Biochemist: How does a nanobody grip a site that mixes greasy leucines and a strand's backbone groups with charges of both signs? The target is a PepSY domain-containing protein from an unclassified Marinobacterium.

Target sequence: MPSNAGENLSQREARELLESGHILSLSELHGRHAETFTGKILDLELERKDGKLIYEFEVLGSDGEVREYYIDAASGELLEEKLED

Starting nanobody, numbered sequentially along the chain: DVQLVESGGGSVQAGGSLRLSCAASGKTIEILYAGWFRQAPGKEREGVAAGFSDSGRTYYADSVKGRFTVSLDNAENTVYLQMNSLKPEDTALYYCAALIEPDDDDSDFRATAYWGQGTQVTVSS

Structural biologist: It has to cover the hydrocarbon while giving buried polar groups partners. Every structure and outcome here comes from a structural model, so the effects are plausible but unverified predictions.

Biochemist: The binder's Leu32 in CDR1 grazes target Leu26, and its Asp108 in CDR3 rests against target Asn8. If we make L32I and D108Y, do we lose affinity?

Structural biologist: Yes, predicted affinity falls. The candidate has no reliable docking position, so I can't describe new contacts or blame either mutation. The starting design remains the parent sequence.

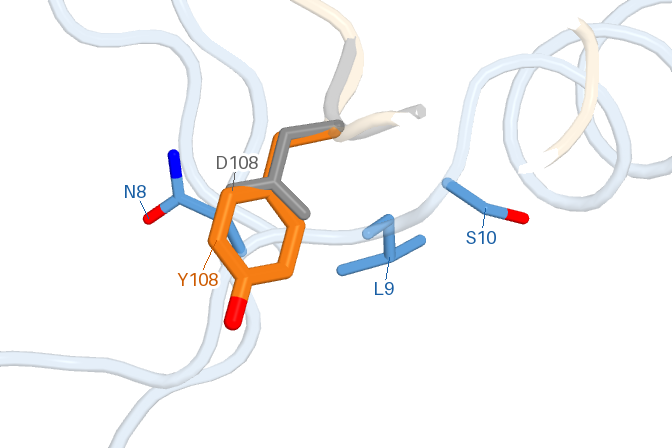
D108Y beside target Asn8, Leu9 and Ser10, with the old side chain gray, the new one orange and target residues blue. Only one of the repeated predictions is pictured each time, with dashes for its possible hydrogen bonds; some don't hold up in repeat predictions, and the text doesn't count them.

Biochemist: Asp103 in CDR3 brushes target Gln11. With D103E, and D108S at the Asn8 contact, does the variant hold on as well as before?

Structural biologist: No, it is predicted to hold less well, and we drop it. The binder docks differently: Glu103 has no lasting contact, and Ser108 only skims target Glu7, Leu9 and Gln11. Perhaps the loop's shape is disturbed.

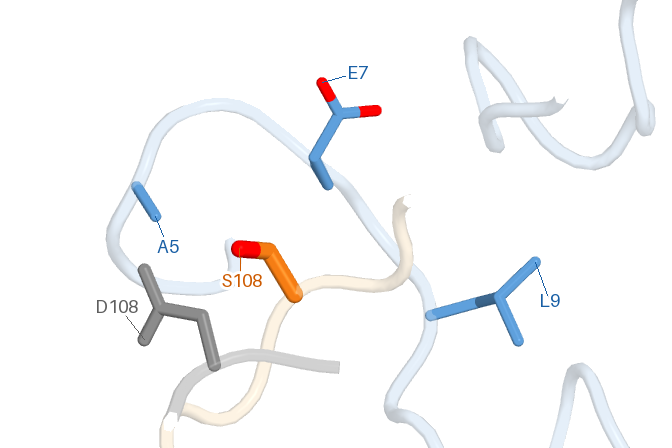
D108S near target Ala5, Glu7 and Leu9, with the old binder laid onto the new pose.

Biochemist: Tyr33 in CDR1 lightly touches target Leu26. State how Y33I with D108P alters the interaction.

Structural biologist: The modelled interaction is enhanced, making this the parent sequence. Ile33 grazes target Ile41, and Pro108 keeps the Asn8 contact. Binder Leu32 settles against Leu26, and binder Phe109 gains a backbone hydrogen bond with target Leu46, although contacts with target Ser25 and Glu45 loosen. Proline may brace CDR3, but neither mutation is isolated.

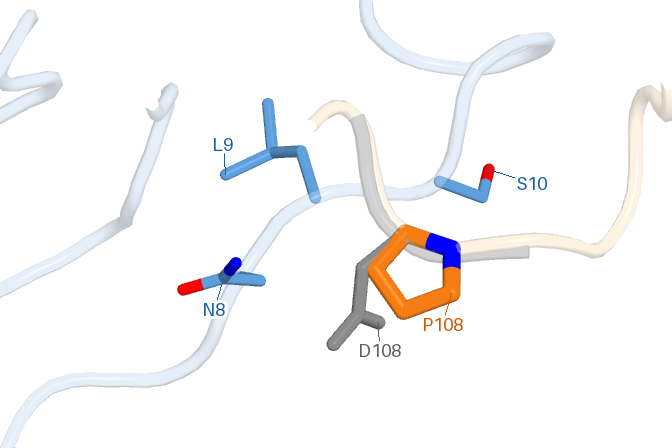
D108P beside target Asn8, Leu9 and Ser10.

Biochemist: Phe109 in CDR3 lies against target Gln11, Ala14, Leu44 and Leu46, and makes backbone bonds with Leu9 and Leu46. Does F109W, with D103S near Gln11, cost affinity?

Structural biologist: Yes, predicted affinity falls sharply, so both go. Ser103 still brushes Gln11. Trp109 reaches target Glu45 and Tyr55 too, but loses the Leu46 backbone bond. I suspect the larger ring pushes the backbones apart.

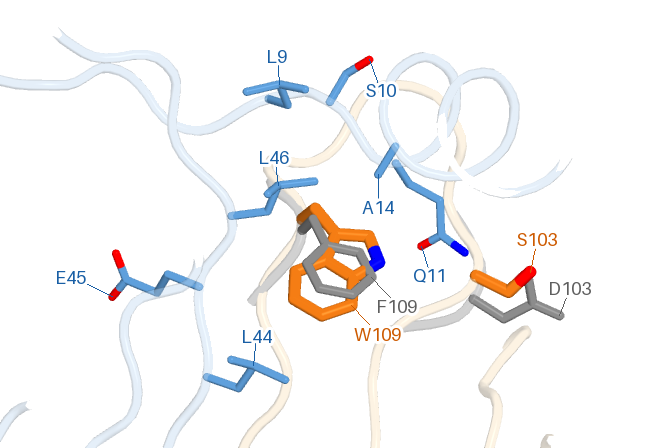
F109W and D103S with target Leu9, Gln11, Ala14, Leu44 and Leu46.

Biochemist: Ser55 in CDR2 hydrogen-bonds to target Ser27. Does the S55G variant hold on as well?

Structural biologist: Yes, and even better in the prediction, so it becomes the parent sequence. Gly55 makes no persistent contact, which leaves the gain unexplained. Glycine might let the turn relax.

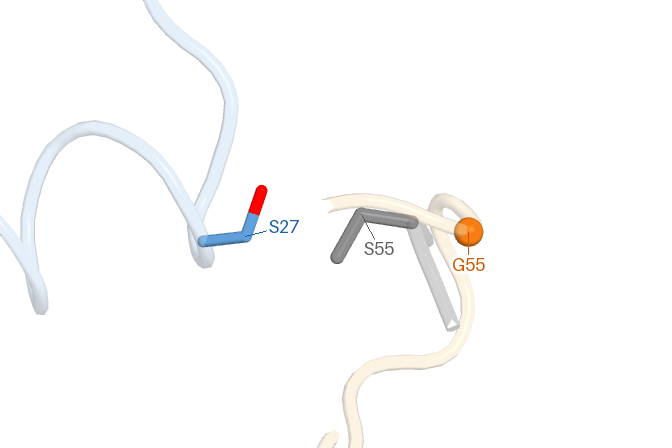
S55G beside target Ser27.

Biochemist: In CDR3, Asp105 forms a salt bridge with target Arg15 and backbone bonds with Gln11 and Arg12, while Thr112 hydrogen-bonds to target Asp43. How do D105P and T112K alter the interaction?

Structural biologist: The computed interaction is diminished, and the parent sequence stands. Pro105 keeps the backbone bonds but cannot form the salt bridge. Lys112 merely skims target Leu42 and Asp43, and binder Pro108 loses a backbone bond to Gln11. Any of these losses could contribute.

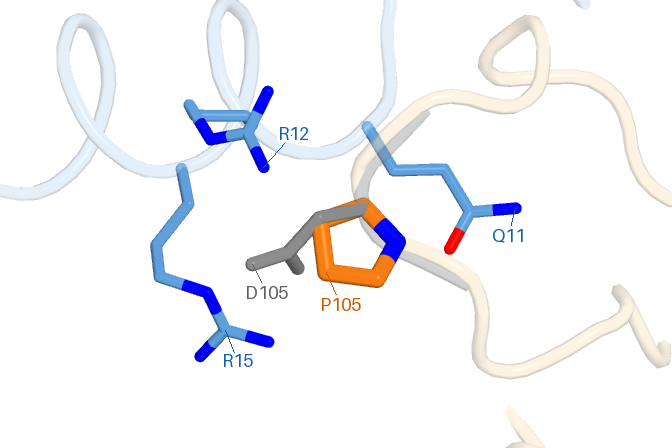
D105P beside target Gln11, Arg12 and Arg15.

Biochemist: Ala34 in CDR1 has no regular contact. In CDR3, Glu101 leans on target Gln11, and Ser107 bonds to it backbone to backbone. If we combine A34G, E101L and S107G with D105P at the Arg15 salt bridge, do we lose affinity?

Structural biologist: No, we are predicted to gain it, and all four carry forward. Gly34 stays out of contact, while Leu101 and Gly107 preserve the Gln11 contacts. The salt bridge goes, as do the binder's Thr112 bond and Phe109's contact with target Leu44. Leucine may be easier to bury than glutamate, but the credit can't be divided.

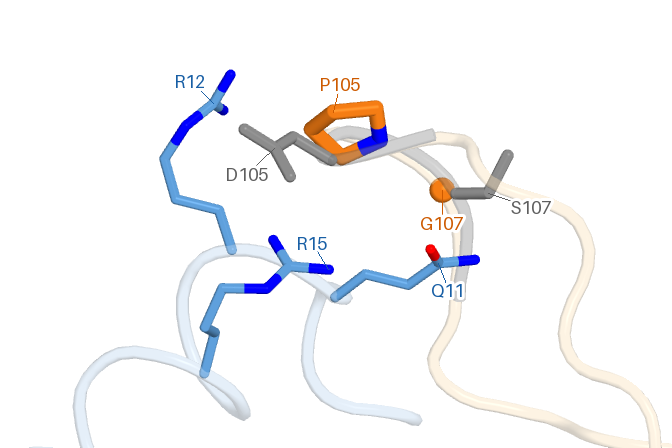
D105P and S107G with target Gln11, Arg12 and Arg15.

Biochemist: Binder Phe109 now touches target Gln11, Ala14 and Leu46, and Asp103 still grazes Gln11. Does a D103N, F109Y variant hold on as well?

Structural biologist: Yes, about as well by prediction, so the parent sequence stays. Asn103 brushes Gln11 and Arg15, and binder Thr112 regains its Asp43 bond. Tyr109 keeps phenylalanine's contacts and both backbone bonds, suggesting that a single ring fits even with a hydroxyl.

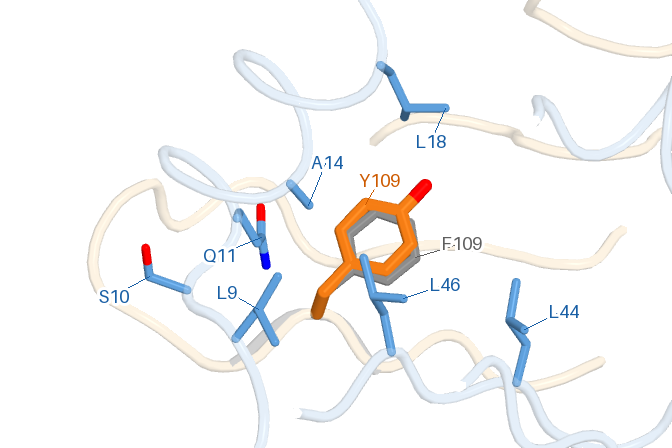
F109Y among target Leu9, Gln11, Ala14, Leu18, Leu44 and Leu46.

Biochemist: The backbone of Pro102 in CDR3 hydrogen-bonds to target Gln11. State what P102A does to the interaction.

Structural biologist: It leaves the modelled interaction essentially unaltered, and we keep proline. Ala102 makes the same bond, presumably because that needs only the main chain.

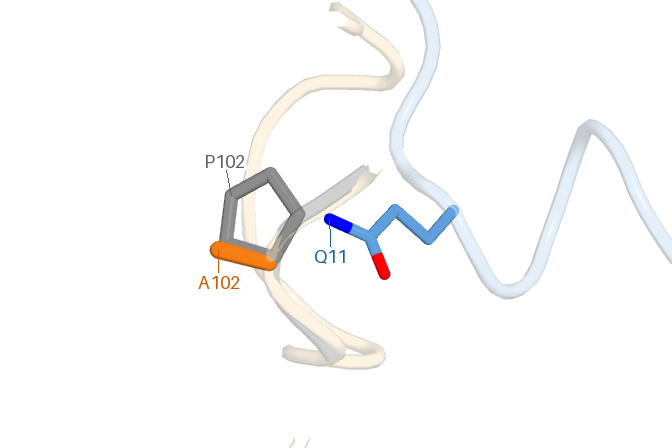
P102A beside target Gln11.

Biochemist: Further along CDR3, Asp104's backbone bonds to target Gln11, and Asp106 pairs with target Arg12. Do D104P and D106E lose us affinity?

Structural biologist: Yes, predicted affinity drops, and neither is kept. Glu106 retains the salt bridge, but the binder's backbone bonds to Gln11 from positions 102 and 104 disappear, with one forming from 103. Despite Phe109 regaining target Leu44, proline may distort the loop too much.

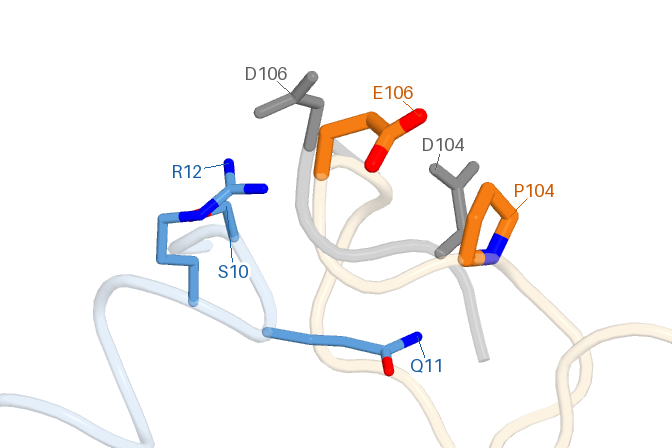
D106E and D104P with target Ser10, Gln11 and Arg12.

Biochemist: Binder Leu101 rests on target Gln11, and Ala111 in CDR3 pairs its backbone with target Leu44. Does the L101G, A111V variant hold on as well?

Structural biologist: No, it is predicted to hold far less well and is discarded. No dependable binding arrangement emerges. Glycine could loosen the loop, or valine could crowd the strand, but those are guesses.

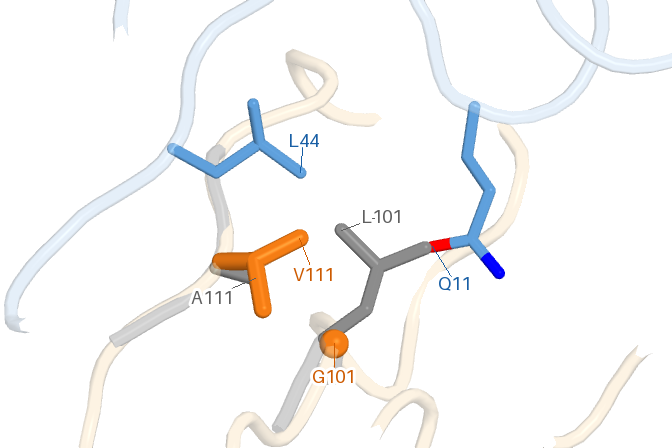
A111V and L101G with target Gln11 and Leu44.

Biochemist: Thr58 in CDR2 has no consistent contact, and binder Pro105 lies against target Arg12, making backbone bonds with it and Gln11. What do T58A and the reversal P105D do?

Structural biologist: They enhance the predicted interaction and give a new parent sequence. Ala58 makes no steady contact either. Asp105 keeps the backbone bonds and bridges both target Arg12 and Arg15, while binder Phe109 recovers Leu44. Charge pairing is the likely reason, though T58A may contribute.

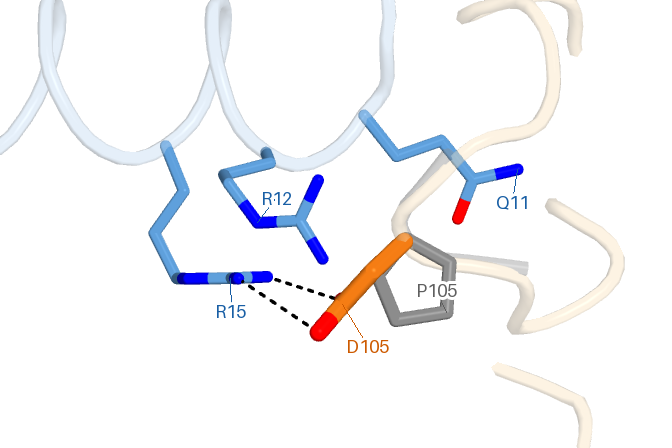
P105D beside target Gln11, Arg12 and Arg15.

Biochemist: Binder Leu32 sits against target Leu26, and Ala113 in CDR3 against target Leu42, with a bond between their backbones. If we make L32F and A113P, does affinity suffer?

Structural biologist: Yes, heavily in the model, so the parent sequence stays. Both side chains keep their partners, but the Leu42 backbone bond vanishes and binder Phe109 leaves Leu44. Proline has no amide hydrogen to donate, which probably breaks the strand pairing.

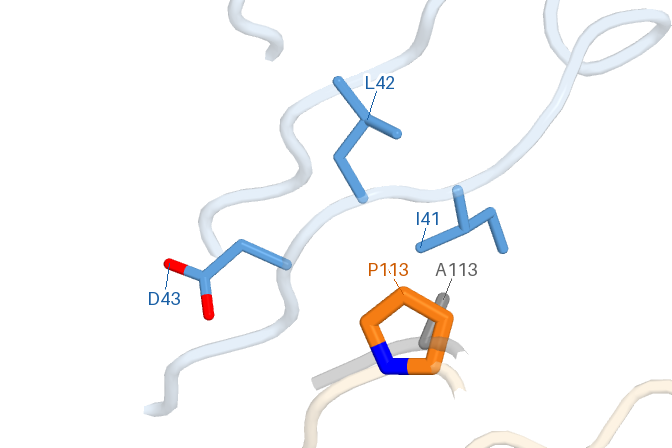
A113P beside target Ile41, Leu42 and Asp43.

Biochemist: Phe52 in CDR2 covers target Leu26, Ser27 and His30. With F52S, plus D103N near target Gln11, does the variant hold on as well?

Structural biologist: No, its predicted hold is weaker, and we drop it. Ser52 only grazes Ser27, binder Asp54 eases away from target Ser25, and Asn103 still brushes Gln11. Since D103N was tolerated alongside F109Y, losing the ring over this helix is the likelier cause.

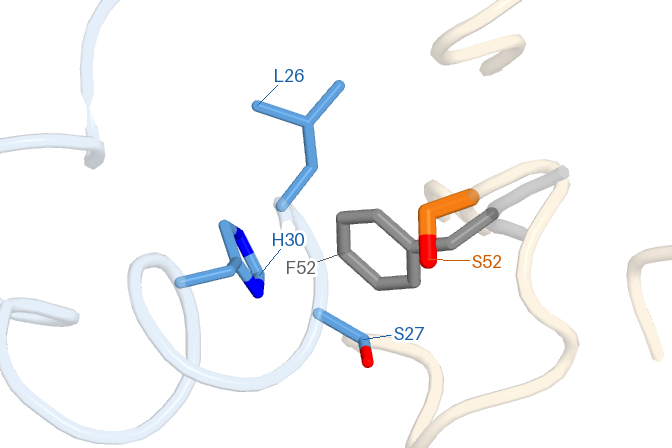
F52S beside target Leu26, Ser27 and His30.

Biochemist: Asp54 in CDR2 hydrogen-bonds to target Ser25 and Ser27 and to the backbone of Leu26 and Ser27. How does D54V, with L32T at the Leu26 contact, alter the interaction?

Structural biologist: The computed interaction is greatly diminished, and neither mutation survives. Val54 just touches Ser25 and Thr32 just touches Leu26, although binder Arg57 gains a backbone bond to Ser27. Aspartate probably caps the helix's exposed amides, which valine cannot do, and threonine offers less hydrophobic cover.

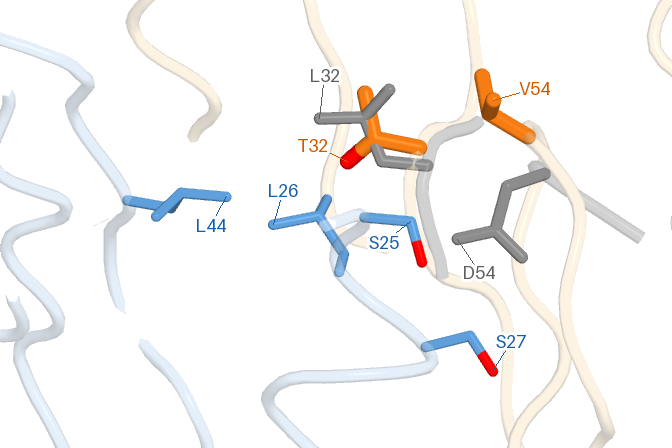
D54V and L32T with target Ser25, Leu26, Ser27 and Leu44.

Biochemist: Leu99 in CDR3 nestles against target Ile41 and Leu44, and binder Asp105 bridges Arg12 and Arg15. Do L99Y and D105S cost affinity?

Structural biologist: Yes, predicted affinity falls steeply, and we discard them. Ser105 loses both salt bridges. Tyr99 touches Ile41 and bonds to its backbone, but both it and binder Phe109 lose Leu44. Pro105 managed without salt bridges, so I suspect tyrosine's bulk adds to the damage.

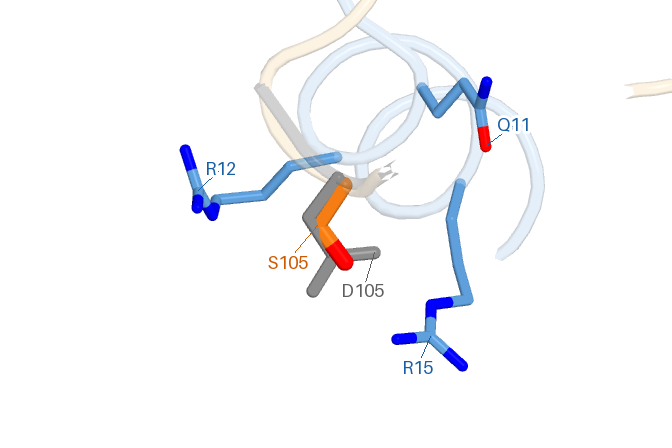
D105S beside target Gln11, Arg12 and Arg15.

Biochemist: Which candidate is best overall?

Structural biologist: The one carrying Y33I, A34G, S55G, T58A, E101L, S107G and D108P. It is predicted to bind far better than the starting design, with a confidently modelled interface.

Final sequence: DVQLVESGGGSVQAGGSLRLSCAASGKTIEILIGGWFRQAPGKEREGVAAGFSDGGRAYYADSVKGRFTVSLDNAENTVYLQMNSLKPEDTALYYCAALILPDDDDGPFRATAYWGQGTQVTVSS

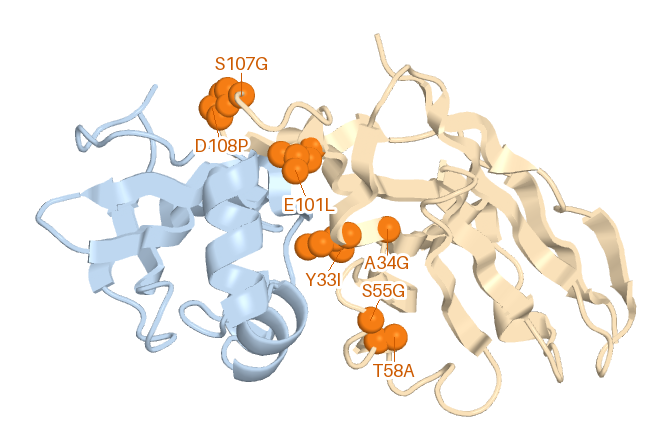
The final complex, with the target pale blue, the binder pale orange and side chains that differ from the start as orange spheres.

Biochemist: So what does this target want from a binder?

Structural biologist: The predictions favor a CDR3 that pairs its backbone with target Leu42, Leu44 and Leu46 through Ala113, Ala111 and Phe109, and wraps target Gln11 with more backbone bonds. They favor a single aromatic ring at binder position 109, leucine at 99, and acids at 105 and 106 facing the target's arginines. Binder Arg110 pairs with target Asp43 and Glu45, though no candidate varies it.

At the target helix around Leu26, they favor binder Asp54 for hydrogen bonds, with Phe52 and Leu32 for hydrophobic cover. Glycine at 55 helps, and Pro108 may too.

Most warnings come from paired mutations and are tentative: avoid proline at binder positions 104 and 113, tryptophan at 109, tyrosine at 99, and stripping away the ring at 52 or the carboxylate at 54.